Side-chain recognition between a minibinder and ribosomal protein bS6

The starting design was a 64-residue minibinder directed at the small ribosomal subunit protein bS6 from Cyanophyceae. None of these binders was made or assayed; all structures and binding effects are computed predictions.

Target sequence: MITRNYETLYIIRPDVGEEQLEQTISQFRTFLEEQGATKLKVQNRGKRRFAYPIKKLREGYYILMTYTAPGTAIAPLERAMRLNENILRFMTIVLEEETETEDAEEENPVLARA

Starting binder sequence: QASRKLVYTELSPEDIIMFLKSMIKDTIEELASGKDSPKERRYLEIKLASLIRLVAETKREMAQ

The predicted pose of the binder on its target:
Amino acid sequence: MITRNYETLYIIRPDVGEEQLEQTISQFRTFLEEQGATKLKVQNRGKRRFAYPIKKLREGYYILMTYTAPGTAIAPLERAMRLNENILRFMTIVLEEETETEDAEEENPVLARA
Amino acid sequence: QASRKLVYTELSPEDIIMFLKSMIKDTIEELASGKDSPKERRYLEIKLASLIRLVAETKREMAQ
Repeated sequence: MITRNYETLYIIRPDVGEEQLEQTISQFRTFLEEQGATKLKVQNRGKRRFAYPIKKLREGYYILMTYTAPGTAIAPLERAMRLNENILRFMTIVLEEETETEDAEEENPVLARA
Repeated sequence: QASRKLVYTELSPEDIIMFLKSMIKDTIEELASGKDSPKERRYLEIKLASLIRLVAETKREMAQ
């Protein structure tokens, strides 16, 4: 199974209570674990103002998840986020050019092929 | 294909840049903290360079 390193940044509505905030964060942490994610790190970056209004809101809680997972985990995660009314926006990236390994880096696919 | 930064496509380029800039700011602040191990610092430096490149790529796509 091919796994990749992902980061998903998502924004939670500012008007949720602290209990609902933690429940939402825990929900997506658990979701990723059930999808086979490993090395999962979840960081609450706190409430931040937007450069422009989103759904008439001017701020929200920024949550960053950094994890290793099969690519098949991404669509279900993003569908779950899209359906959650407390999530304003989300973005998943993979940093293809990053070299995160120290000594286990191996199969370097030949990139100058074509 | 080379510009496949793997960003979810429902976001506008403006949303993408907002997210990327937020990640860049956080990465710079963590590097400046001096609390990371050498391996963590190297990862963050590589990540930062990639994020900056993605911003530039996204802006080029907006300009057409």

The binder's first helix lay across the target's β-sheet. Its M18, F19, L20 and M23 covered a largely nonpolar target surface that included L9, I11, F50, I54, M91 and I93. On either side, binder E14 and D15 hydrogen-bonded to target Y52, D15 paired with target R89, S22 bonded to target R48, and D26 paired with target R45 and R48. In the preceding loop, binder V7, Y8, E10 and L11 met target I93, F90, R82 and M91, respectively. From the second helix, binder Y43 and K47 reached target E7. Each variant was compared with the reference, the best design up to that point.

1. Scoring of L20W placed its predicted binding far below that of the starting design. Binder L20, in the first helix, had rested against target M91. With tryptophan there, the binder could not be placed reliably, so no new contacts could be read. The indole may have been too large for the space beside M91.

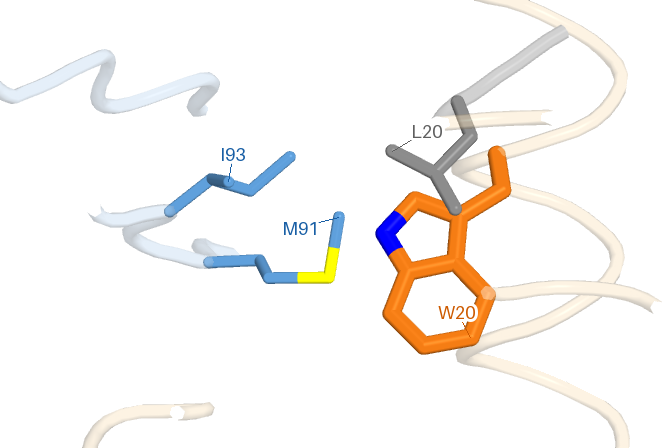
Binder mutation L20W near target M91 and I93, with the old side chain gray, the new one orange and target residues blue. In every panel, a dashed line is a polar contact in that particular model; the description keeps to bonds found in a majority of the models.

2. With Y8A in place, the binder was predicted to match the reference, and the mutation was set aside. Alanine at this loop position still touched target F90, as tyrosine had. Binder E40 and Y43 also gained contacts with the target's C-terminal tail, including a salt bridge from E40 to target R113. Either the ring contributed little or these contacts offset its removal.

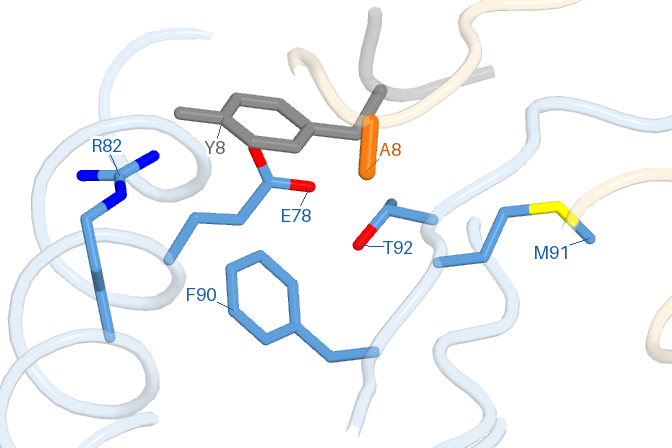
Binder mutation Y8A with target E78, R82, F90, M91 and T92.

3. Following F19M, the complex showed improved predicted binding, and this variant became the reference. Methionine occupied the same site as phenylalanine, between the first helix and target L9, I11, R89, F90 and M91. The binder shifted, however, and its D15 now packed against target R89. A flexible, still nonpolar side chain may have let the helix settle better than a rigid ring allowed.

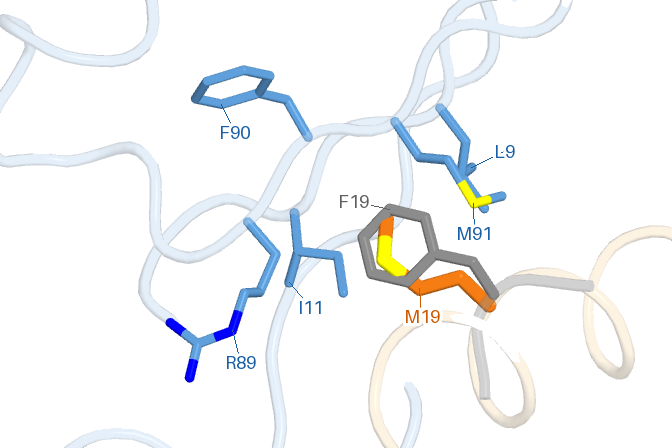
Binder mutation F19M among target L9, I11, R89, F90 and M91.

4. The calculation put A49E level with the reference, which was retained. Neither residue at this second-helix position made a lasting contact with the target, so the added charge presumably had little to act on. Elsewhere, binder L6 lost its contact with target I93.

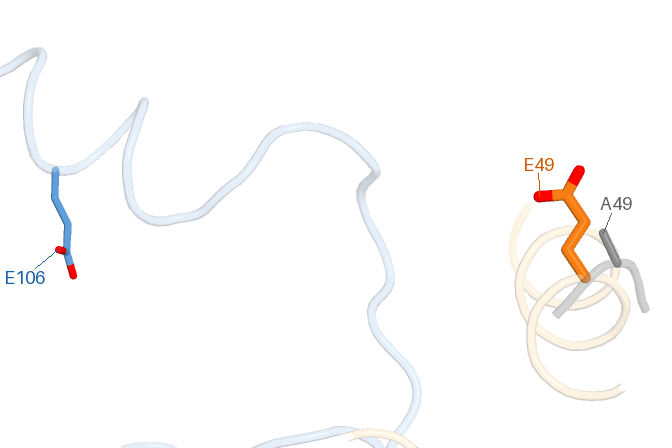
Binder mutation A49E shown with target E106.

5. Carrying L51A, the binder underperformed the reference in the prediction, and leucine was kept. Binder L51, in the second helix, had only grazed target I93. Alanine made no persistent contact, and binder L6 also parted from I93. That same loss had been harmless with A49E, so the contacts explained little; the leucine may have supported the binder's own fold.

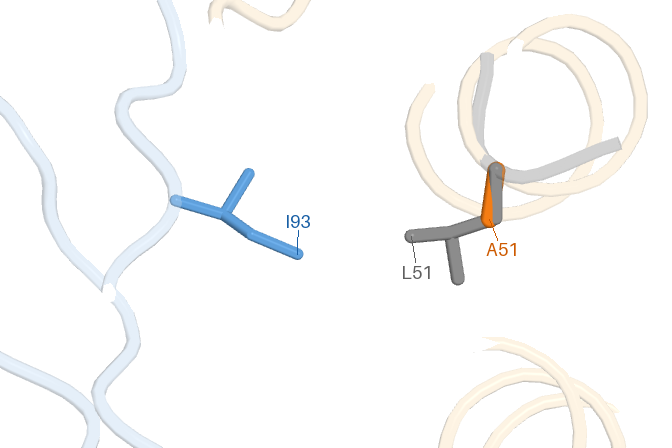
Binder mutation L51A shown with target I93.

6. After L6Y, modelled binding was essentially unchanged, and the reference stood. Binder L6, in the N-terminal strand, had touched target M91 and I93, whereas tyrosine touched only I93. The binder moved, losing the backbone hydrogen bond from its S3 to target E96 and the packing of its R4 against target I93 and L95. A new contact between binder K47 and target L95 may have partly compensated.

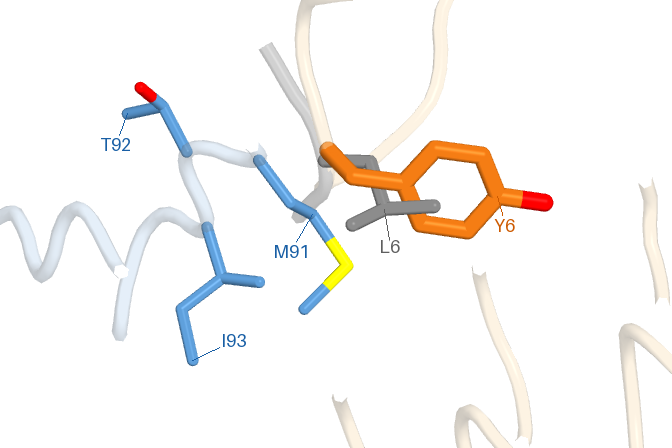
Binder mutation L6Y near target M91, T92 and I93, with the old binder superimposed on the new pose.

7. S3E was computed to lie level with the reference and was not adopted. This strand residue held target E96 through a hydrogen bond between backbones, which glutamate preserved, as many side chains could. Binder V7 lost a contact with target Y6 at no evident cost.

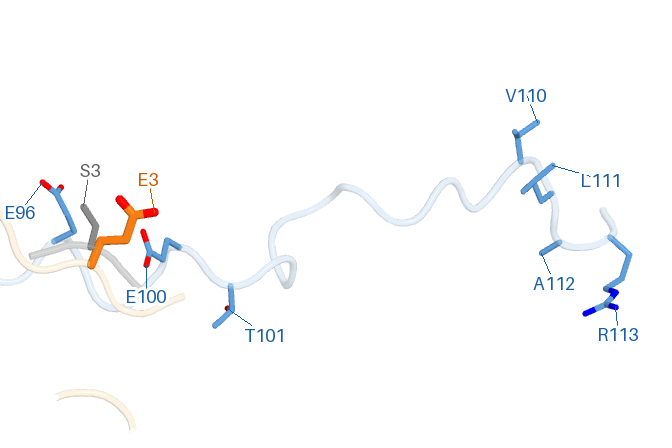
Binder mutation S3E with target E96, E100, T101 and V110 to R113.

8. With Y8K in place, the binder was predicted to outperform the reference, and the mutation was carried forward alongside F19M. In the reference pose, the loop tyrosine only brushed target E78, and lysine did no more, while binder V7 lost its contact with target Y6. The contacts therefore did not explain the gain. Longer-range attraction to E78, which neither tyrosine nor alanine could offer, was one possibility.

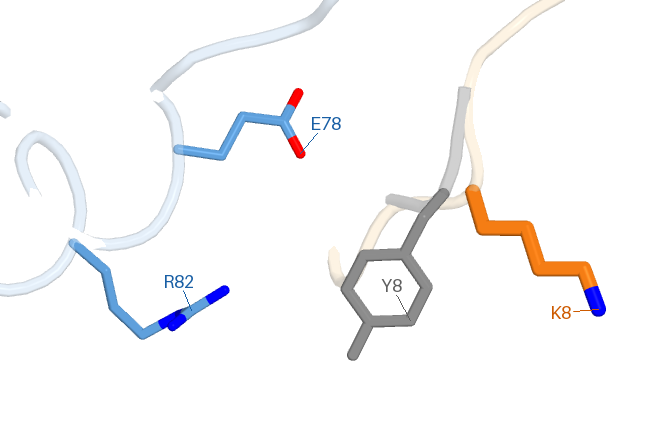
Binder mutation Y8K with target E78 and R82.

9. Following L6F, the complex showed impaired predicted binding, and the variant was dropped. Phenylalanine left target M91 and I93 for T92, and the binder shifted. Its Y43 and K47 gained contacts around target E7, but its S3 lost the backbone bond to target E96, and its R4 lost both target I93 and a salt bridge to target E7. Both aromatic replacements thus appeared to unsettle the strand, although it was unclear why only phenylalanine carried a penalty.

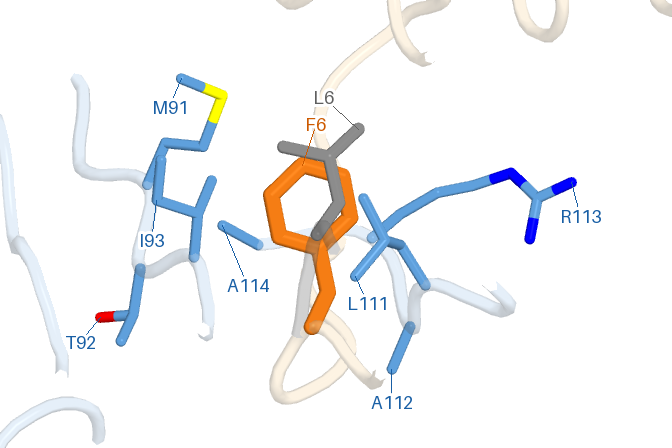
Binder mutation L6F with target M91, T92, I93 and L111 to A114.

10. Scoring of D15G placed it far below the reference in predicted binding, so aspartate stayed. In the first helix, D15 had hydrogen-bonded to target Y52 and had both packed and formed a salt bridge with target R89. Glycine kept only a backbone-mediated bond to Y52. New contacts from binder K47 and L54 to target E7 and I93 did not make up the difference. The carboxylate probably anchored this end of the helix, and glycine may also have loosened the helix itself.

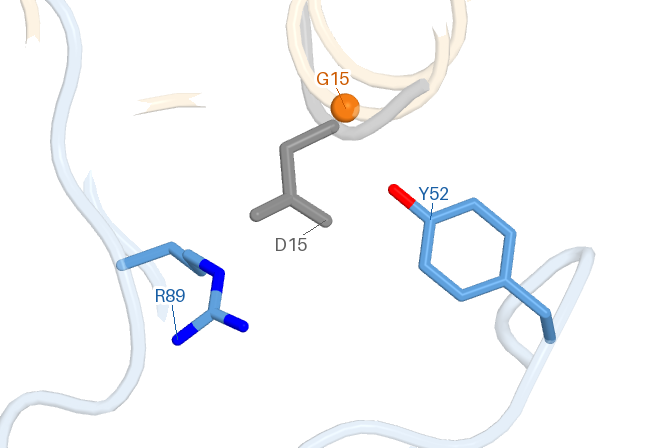
Binder mutation D15G with target Y52 and R89.

11. Bearing S3R, the binder was expected to match the reference, and serine was retained. The backbone bond to target E96 persisted, and arginine gained no salt bridge despite its acidic surroundings. Tolerance of both charges suggested that this position worked mainly through its backbone.

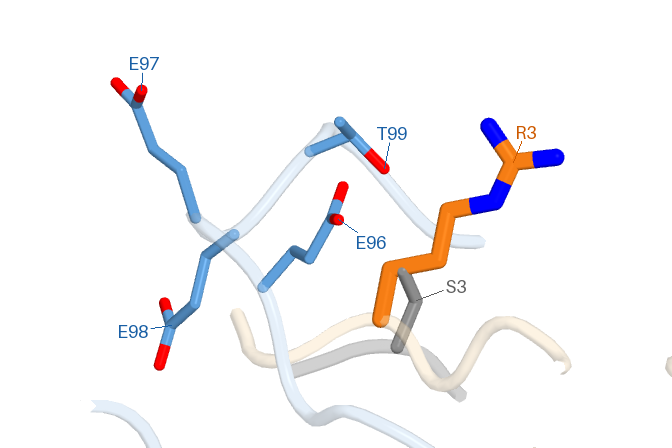
Binder mutation S3R beside target E96, E97, E98 and T99.

12. After R4F, modelled binding improved, and the variant became the reference. Arginine in the binder's strand had paired with target E7 and lain against target I93 and L95. Phenylalanine gave up the salt bridge but covered target I93, V94 and L95. Binder Y43 and K47 gained contacts with E7, and binder A2 reached L95, while binder L6 released I93. The ring plausibly suited this nonpolar stretch better, with the second helix satisfying the target's carboxylate.

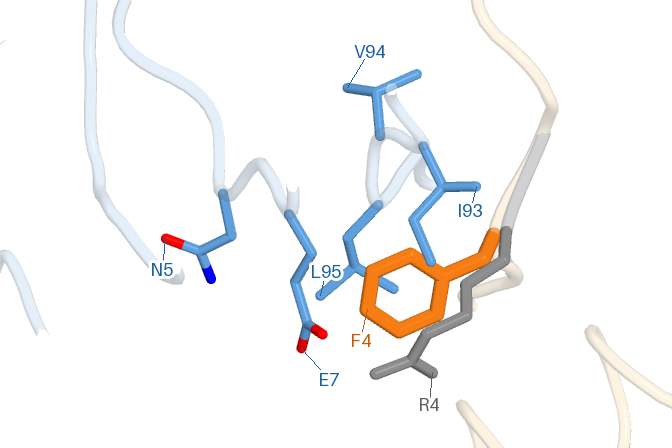
Binder mutation R4F with target N5, E7, I93, V94 and L95.

13. The prediction ranked M23E level with the reference, and it was not kept. Methionine in the first helix had contacted target L9 and I93. Glutamate instead touched target L64 and formed a salt bridge with target R45, but lay close to the like charge of target E7. The new attraction may have roughly balanced the repulsion and lost packing.

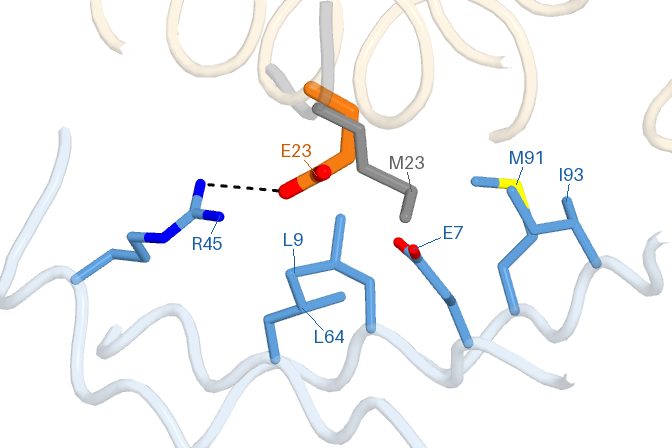
Binder mutation M23E among target E7, L9, R45, L64, M91 and I93.

14. With S22N in place, the binder equalled the reference in the model, and serine remained. Both small polar residues, projecting from the first helix, hydrogen-bonded to target R48 and rested against target Y62. Asparagine added some packing with R48 but apparently filled the same role.

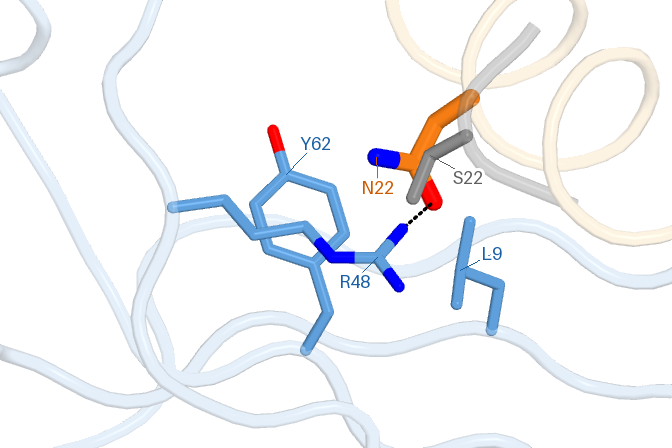
Binder mutation S22N with target L9, R48 and Y62.

15. Following A2L, the complex showed about the same predicted binding, and the reference was unchanged. Leucine kept alanine's contact with target L95 and extended to target E97. At the tip of the binder's strand, and against a charged neighbour, the extra nonpolar surface probably had little to gain.

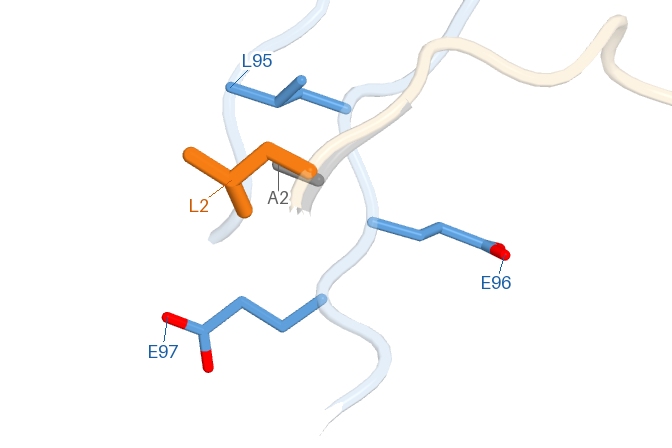
Binder mutation A2L beside target L95, E96 and E97.

16. M23W was computed to bind about as well as the reference and was not taken forward. Tryptophan retained target L9 and I93, added packing with target E7, L64 and M91, and hydrogen-bonded to E7. Binder I16 also reached M91. The site evidently had room for a large ring, but the contacts did not reveal why filling it brought no advantage.

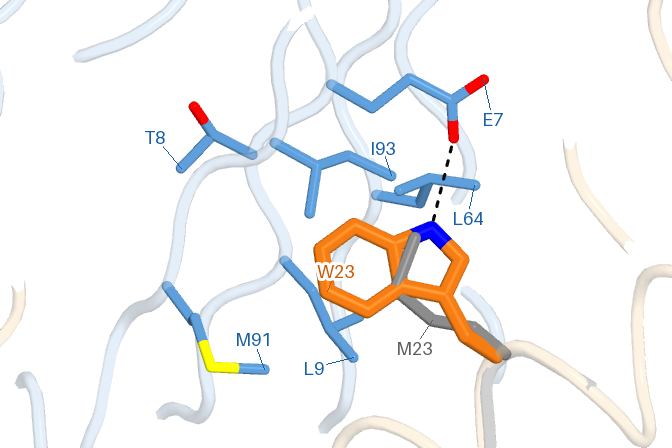
Binder mutation M23W among target E7, L9, L64, M91 and I93.

17. With V7M, the binder was predicted to match the reference, which again stood. This loop residue kept its backbone bond to target T92 and its packing with target T92 and V94, while exchanging target I93 for Y6 and I74. The longer side chain seemed to trade one nonpolar contact for others of similar worth.

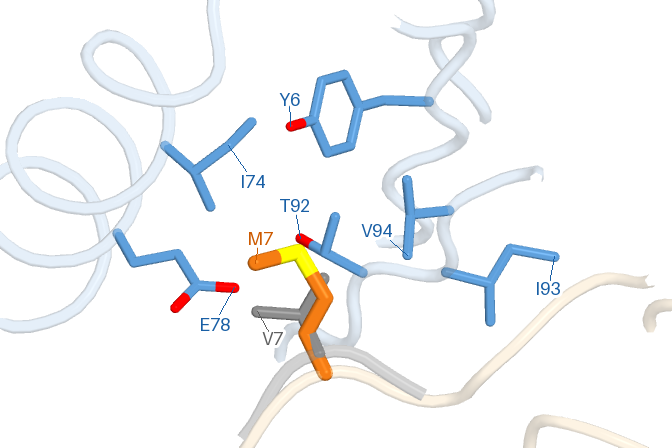
Binder mutation V7M with target Y6, I74, E78 and T92 to V94.

18. After S3Y, modelled binding was much the same, and the mutation was left out. Tyrosine replaced serine's hydrogen bond to target E98 with packing against target E96 and E98. Binder K5 gained contact with target V94, and binder A2 lost target L95. The backbone bond to E96 survived once more, consistent with a position largely indifferent to its side chain.

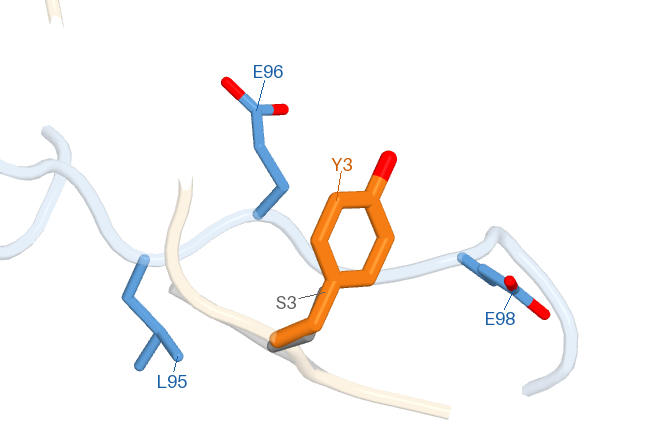
Binder mutation S3Y beside target L95, E96 and E98.

19. Scoring of K5Y placed its predicted binding level with the reference, and lysine was kept. Tyrosine lost the salt bridge to target E98 but preserved the strand's backbone bond to target V94 and its packing with target E96. The ion pair probably contributed little, as is common for those exposed to solvent.

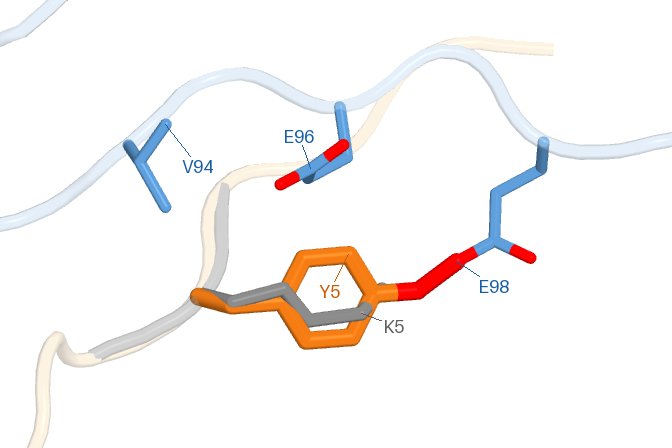
Binder mutation K5Y beside target V94, E96 and E98.

The best design was variant 12, which combined R4F, Y8K and F19M. It was predicted to bind far better than the starting design, and its interface was modelled with confidence.

Final binder sequence: QASFKLVKTELSPEDIIMMLKSMIKDTIEELASGKDSPKERRYLEIKLASLIRLVAETKREMAQ

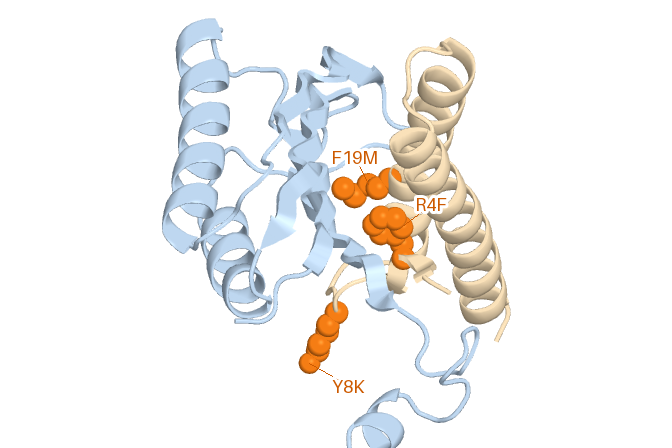
The final complex, with the target pale blue, the binder pale orange and the side chains from R4F, Y8K and F19M as orange spheres.

The predictions favoured a binder that laid a helix across the target's sheet and ran a strand alongside target T92 to E98. Backbone bonds from binder positions 1, 3, 5 and 7 held that pairing, and the side chains tried at 2, 3, 5 and 7 made little difference. Position 4 preferred phenylalanine to arginine against target I93 to L95. Position 6 was best left as leucine, since rings there displaced the binder, and position 8 did best with lysine, for uncertain reasons.

In the first helix, the predictions favoured aspartate at 15 for target Y52 and R89, flexible methionine at 19 for the site around target L9, I11 and M91, and leucine at 20. A small hydrogen-bonding residue at 22 served target R48, while 23 accepted widely different side chains. The changes to avoid were above all tryptophan at 20 and glycine at 15, followed by phenylalanine at 6 and alanine at 51.